# Reshaping a minibinder against bacterial dihydrofolate reductase

An arginine near the end of a short helix is the landmark of this site on bacterial dihydrofolate reductase, the enzyme that regenerates tetrahydrofolate. Several residues of the starting design, an 87-residue minibinder, gather around it.

Target sequence: MIILVAAVAKNNVIGKENDLPWYLPEDLKRFKRLTTGKTVLMGRKTYDSIIRRLGKPLPNRKNVVVTRDANFKAPEGVEIYHSLDAALAKYGNEHLFVIGGGEIYRQTIDRADKLEITHVDQQIDGDAFFPEIDEKKWKKTEEEPHEGYTFVTYERN

Starting binder: MSRRRRRRAERIARTAVPLFRLYLYYKRNGDKEKEDKAGQALFDYLKGIKDDPEYAEALEEMFKKMREEGISEEDIDEFYDFLLLLL

Predicted structure:
Amino acid sequence: MIILVAAVAKNNVIGKENDLPWYLPEDLKRFKRLTTGKTVLMGRKTYDSIIRRLGKPLPNRKNVVVTRDANFKAPEGVEIYHSLDAALAKYGNEHLFVIGGGEIYRQTIDRADKLEITHVDQQIDGDAFFPEIDEKKWKKTEEEPHEGYTFVTYERN
Amino acid sequence: MSRRRRRRAERIARTAVPLFRLYLYYKRNGDKEKEDKAGQALFDYLKGIKDDPEYAEALEEMFKKMREEGISEEDIDEFYDFLLLLL
């Protein structure tokens, strides 16, 4: 089961190099509930951002990084794939959580079984985007409104 | 490694760690409104220094200070949550 997890602004922005990140502690709690003890898949840029912020990979879950860089190195326990198809072949039958960035979301959304989206009620400037969620392919199965954002689960029609 | 870099990293830690302790205090007391305000204050401070050239050193000093002050490893895991919020 391939599951995309993202927080998305009104203008489909998921990140900004020099912008204000959202202070959404409940979204982080949800992210941890979904992904702890599981496998997370990410691109090189997302991995580098995590290392820069934490000084280590995401704890208590298997970290899988997809990159074309043959010289990319990571700590023991982090798995590196140079092909998205190879990573999905290995982990796609588990609960695999795709956590970004925009290019990885774009390459995986058509193969995903579920989207766990936090819709943030703000427009922000940014340079990374979540792909369009096609309502012909995706139906909302759960909604949990909060002040300023909503958790939405999407499943395939 | 320079004395100036170490002093800056220590100053950042002396601001960030008390804010985190304030957050923990209100969380433990069930004061959700003040917990949120303290959490917002810590987040805003970390956001303001996230691109500082000495961020990595400041991070090391923060964890050192938290451990010296007896903040539990469970509570330190919550500090990592604030760092994750910067992504």

The structures here are generated by a model, and every effect on binding is predicted from them rather than measured.

The arginine is target R53. The site also includes target leucines L28, L54 and L58, and a stretch from D19 to Y23. Each round makes a replacement in the binder and compares the result with the current lead, which at first is the starting design.

## Round 1: L84D

L84D is predicted to bind far worse. Binder L84, in helix 4, nestles against target L28, L54 and L58, whereas aspartate reaches only L28. A carboxylate among leucines gives up water without gaining a polar partner, which probably adds to the cost. The salt bridge from binder K32 to target E26 also disappears, and the lead is unchanged.

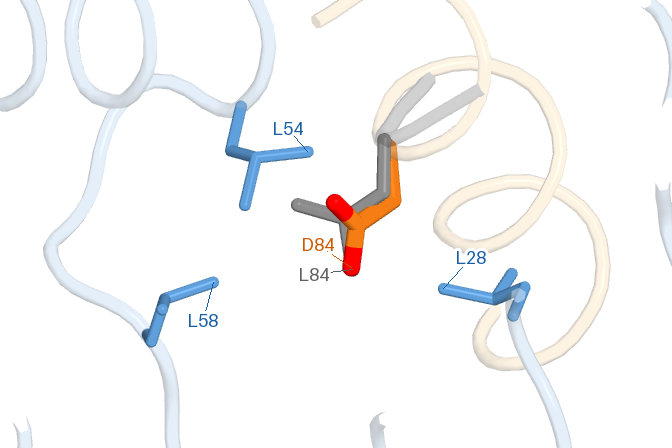
L84D beside target L28, L54 and L58, with the old side chain gray, the new one orange and target residues blue. Here and below, any dashes link polar atoms that lie close in one sampled model; the discussion ignores those that don't recur across predictions.

## Round 2: F43I

With F43I, predicted binding is weaker. The ring of F43, in binder helix 2, lies against target W22 and Y23. Isoleucine keeps only Y23, suggesting that a shorter, branched side chain cannot cover the same surface. Binder F82 also loses target Y23, and binder K32 loses target E26. Phenylalanine stays.

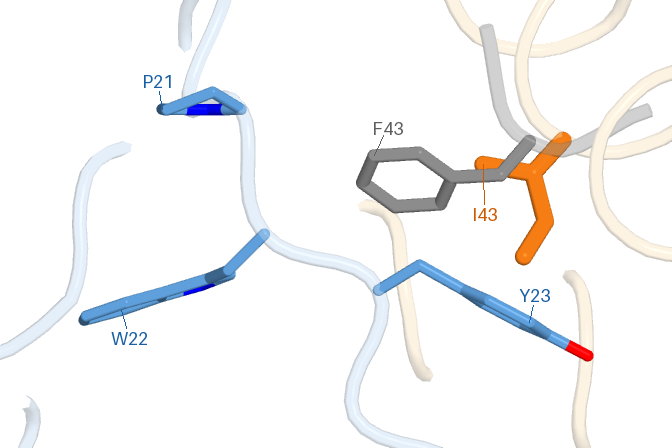
F43I with target P21, W22 and Y23.

## Round 3: K47R

K47R is predicted to be beneficial. The lysine in helix 2 rests against target L20 and P21. Arginine keeps the P21 contact, forms a salt bridge with target D19 and hydrogen-bonds to the backbone of L20. Its longer reach and broad guanidinium group seem to suit this loop. This design becomes the current lead.

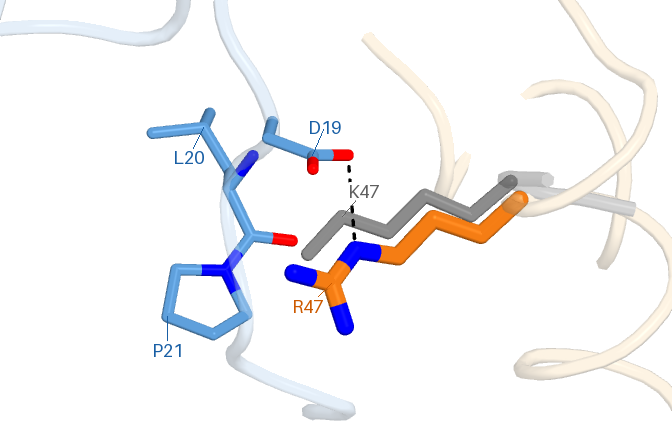
K47R with target D19, L20 and P21.

## Round 4: Y55F

Y55F makes the design less likely to bind, by the model. Y55, in binder helix 3, leans on target R53 and hydrogen-bonds to its backbone. Phenylalanine lacks the hydroxyl and only grazes target R52 and R53. The hydrogen bond from binder K50's backbone to R53 goes too, as does binder D81's packing against target K32. Tyrosine is retained.

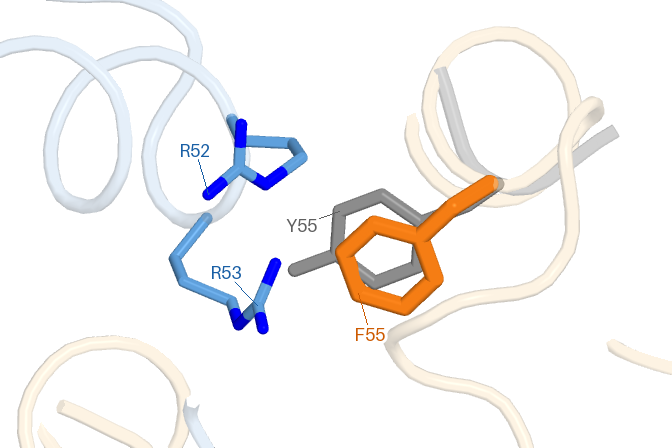
Y55F with target R52 and R53.

## Round 5: F43L

Predicted binding is much weaker with F43L. Like isoleucine, leucine touches target Y23 but misses W22. Binder R47 now contacts Y23 and gives up target D19 and P21, while binder F82 loses Y23. The aromatic ring may therefore help position its neighbors as well. The replacement is dropped.

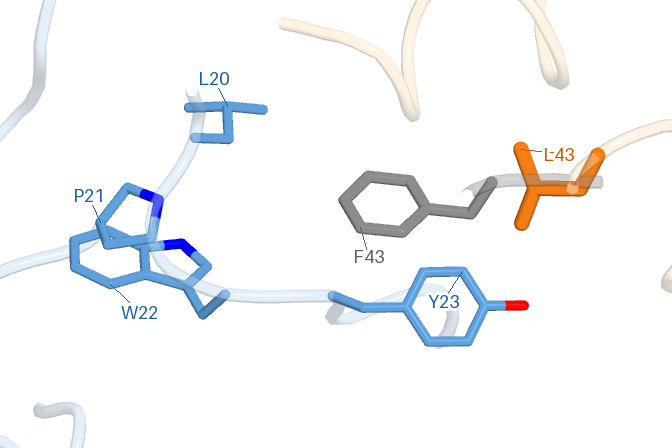
F43L with target L20, P21, W22 and Y23.

## Round 6: L87D

L87D is predicted to be strongly deleterious. The binder's C-terminal leucine fits against target S49, I50 and R53. Aspartate leaves all of them for target L20, and binder K50's backbone bond to R53 is lost. New hydrogen bonds, from binder Y80 to target K56 and from binder L84's backbone to R53, apparently cannot make up for the lost nonpolar packing. The lead keeps L87.

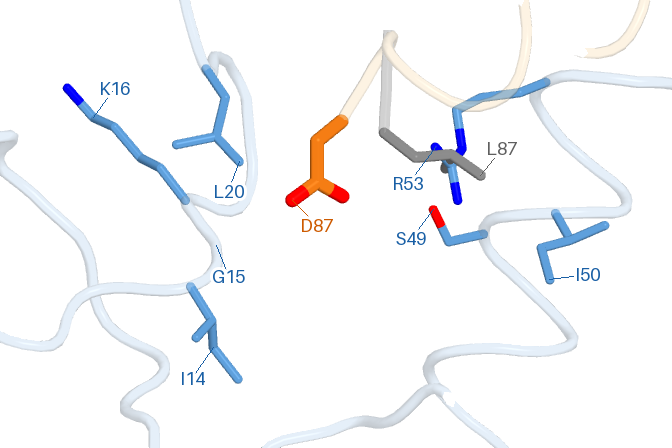
L87D with target residues including L20, S49, I50 and R53.

## Round 7: L84M

The L84M design is predicted to bind better. Methionine preserves leucine's contacts with target L28, L54 and L58 and extends to F31. Long, flexible and nonpolar, it plausibly fills more of the patch that aspartate suits so poorly. The current lead now carries K47R+L84M.

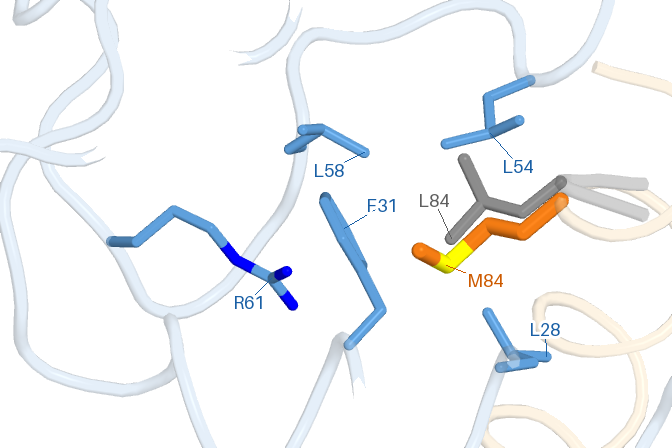
L84M with target L28, F31, L54, L58 and R61.

## Round 8: Y55F

On this lead, Y55F gives weaker predicted binding. The phenylalanine ring stays against target R53, and the only contact lost is the hydrogen bond to that residue's backbone. This points to the hydroxyl more cleanly than round 4 does. Y55 remains.

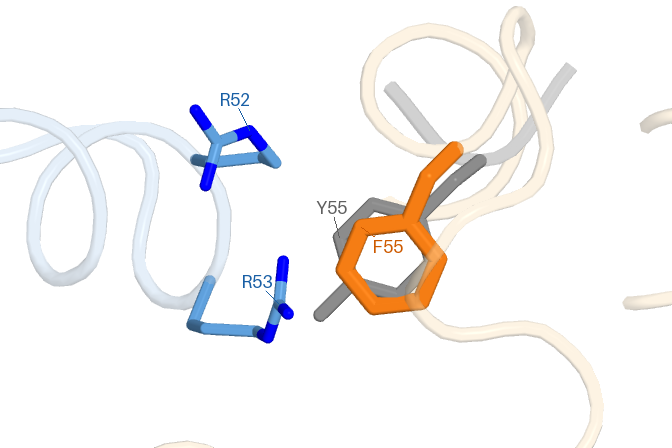
Y55F beside target R52 and R53.

## Round 9: D51T

D51T is predicted to be about neutral. D51, in the binder loop between helices 2 and 3, forms a salt bridge with target R53, while threonine makes no lasting target contact. Binder K50 gains a bridge to target D19, and binder K32 comes near the like-charged target K29. The new bridge may offset the old one, or the old one may be worth little. D51 is kept.

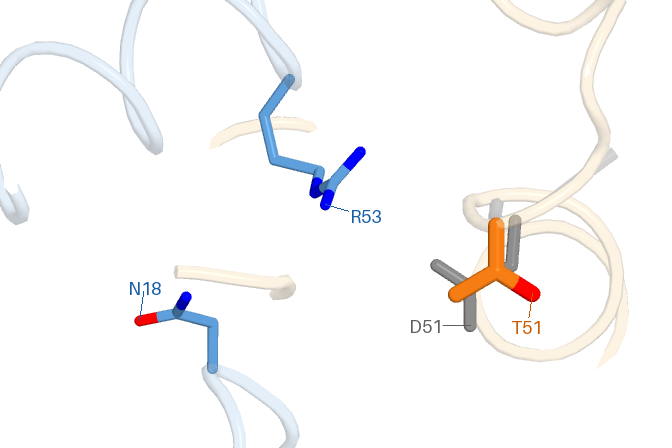
D51T with target N18 and R53.

## Round 10: D81W

D81W is predicted to bind worse. D81, in helix 4, touches target L28 and K32 and forms a salt bridge with that lysine. Tryptophan cannot form the bridge, though it spreads onto target F31, L58, P59 and R61, and binder K32 regains target E26. Meanwhile, binder M84 loses F31. The bulky ring may thus trade away both a charge pair and a neighbor's fit, so more contact need not help. The lead is unchanged.

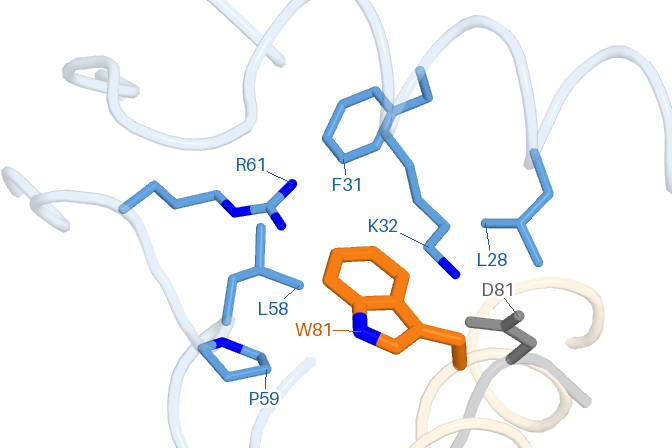
D81W with target L28, F31, K32, L58, P59 and R61.

## Round 11: L85P

By the model, L85P is far less likely to bind. L85, in helix 4, spans target Y23 and L28. Proline keeps only L28, which binder M84 loses. Having no backbone NH, proline probably distorts the end of the helix. Salt bridges appear from binder K32 and E35 to target E26 and K29, respectively, but do not rescue the design, and it is set aside.

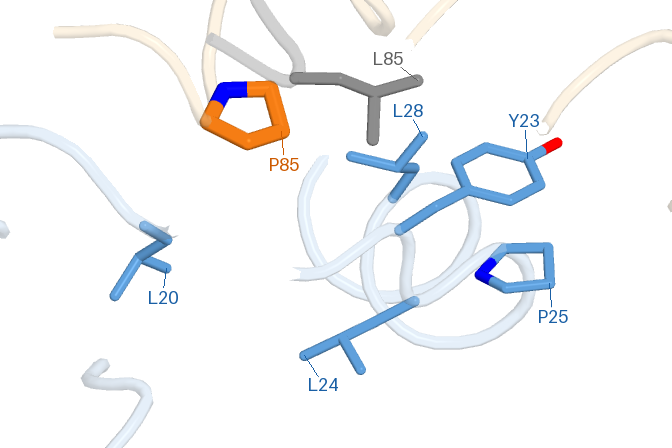
L85P with target L20, Y23, L24, P25 and L28.

## Round 12: F43L

F43L is predicted to be deleterious on the current lead. Leucine again misses target W22, and binder R47 again loses target D19 and P21, although binder K50 picks up D19. Every aliphatic variant tried here loses W22, which suggests that the ring's reach matters. F43 stays.

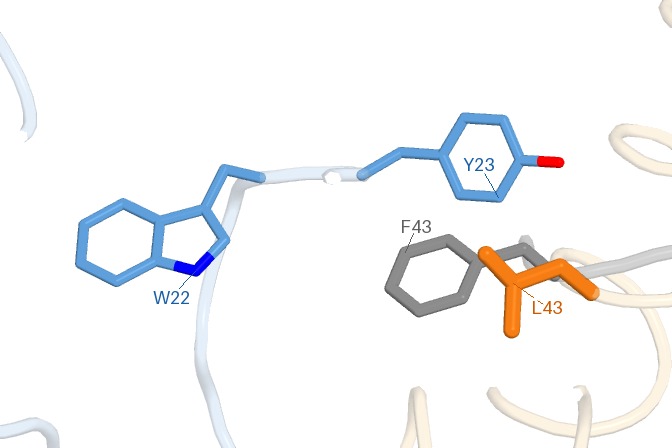
F43L beside target W22 and Y23.

## Round 13: L85N

Predicted binding is weaker with L85N. Asparagine retains leucine's contacts with target Y23 and L28 and adds hydrogen bonds to the backbone of target W22 and L24. However, binder M84 loses L28, as it does with proline, and binder D81 no longer lies against target K32. Leucine may help seat helix 4, and the new bonds may not repay the cost of stripping water from an amide. L85 is retained.

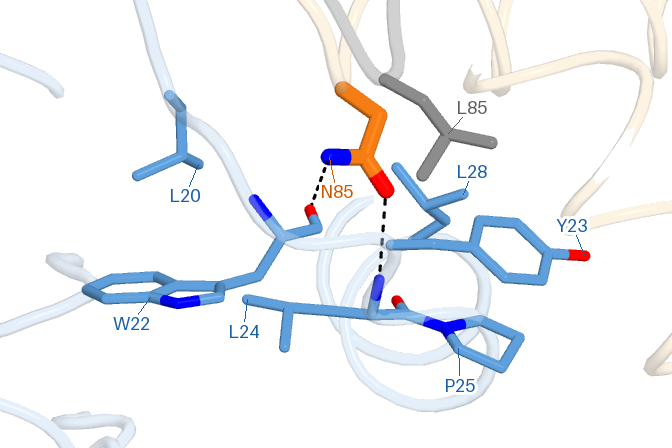
L85N with target L20, W22, Y23, L24, P25 and L28.

## Round 14: L87Y

The L87Y design is predicted to bind much worse. Tyrosine keeps target I50 and R53 but loses S49, and binder K50's backbone bond to R53 breaks, as it does with aspartate. These modest changes do not fully explain so large a drop. Taken together, the variants suggest that both leucine's size and its nonpolar character matter. The lead is unchanged.

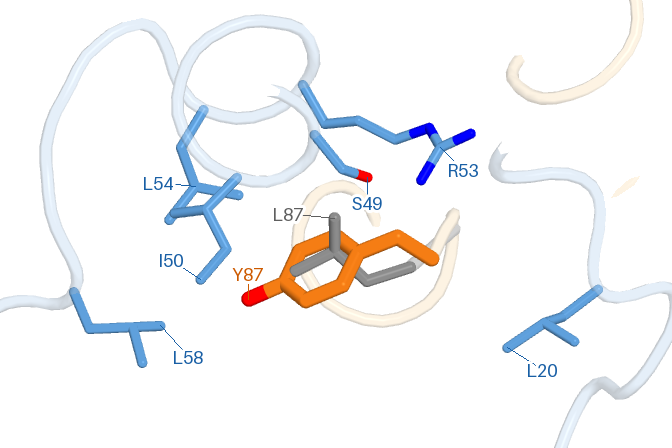
L87Y with target L20, S49, I50, R53, L54 and L58.

## Round 15: L59R

With L59R, predicted binding is stronger. In the current lead, L59 of helix 3 only brushes target R53 and L54. Arginine lies along L54 and hydrogen-bonds to the backbone of target R52. Backbone carbonyls at the end of a helix often lack partners, which may explain why a positive side chain is welcome beside the target's own arginines. L59R is carried forward.

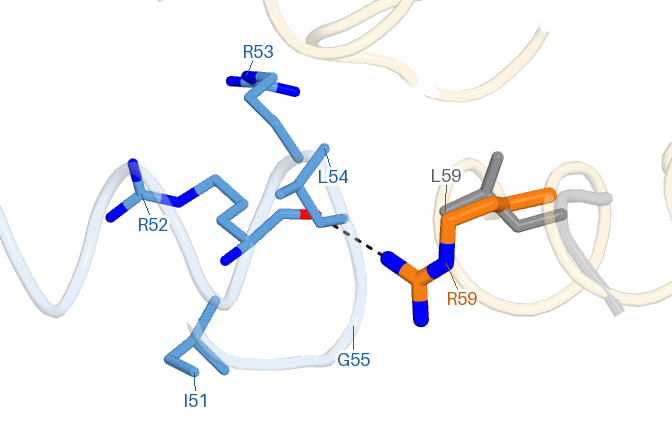
L59R with target I51, R52, R53, L54 and G55.

## The resulting design

The best design overall is K47R+L59R+L84M. It is predicted to bind far better than the starting design, and the model is confident in its interface.

Final binder: MSRRRRRRAERIARTAVPLFRLYLYYKRNGDKEKEDKAGQALFDYLRGIKDDPEYAEAREEMFKKMREEGISEEDIDEFYDFLMLLL

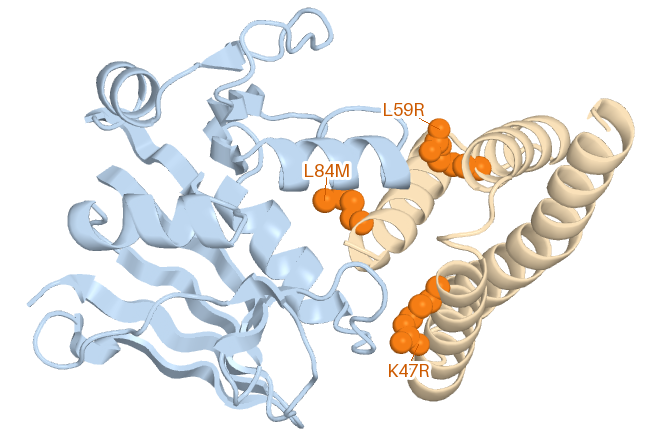
The final complex, with the target pale blue, the binder pale orange and side chains that differ from the start as orange spheres.

## What this target wants from a binder

The predictions favor well-fitted nonpolar side chains at the binder's C-terminal end: methionine at 84 against target L28, F31, L54 and L58, leucine at 85 against target Y23 and L28, and leucine at 87 against target S49, I50 and R53. At binder position 43, they favor phenylalanine, which covers target W22 and Y23.

Around this packing, they favor polar groups with specific partners. Binder R47 pairs with target D19, and binder D81 with target K32, while binder Y55 and R59 bond to the target backbone at R53 and R52, respectively. Binder position 51 appears more tolerant, since threonine does about as well as aspartate.

The replacements to avoid, by these predictions, are aspartate at 84 or 87, proline or asparagine at 85, a large aromatic at 81 or 87, leucine or isoleucine at 43, and anything that removes the hydroxyl at 55.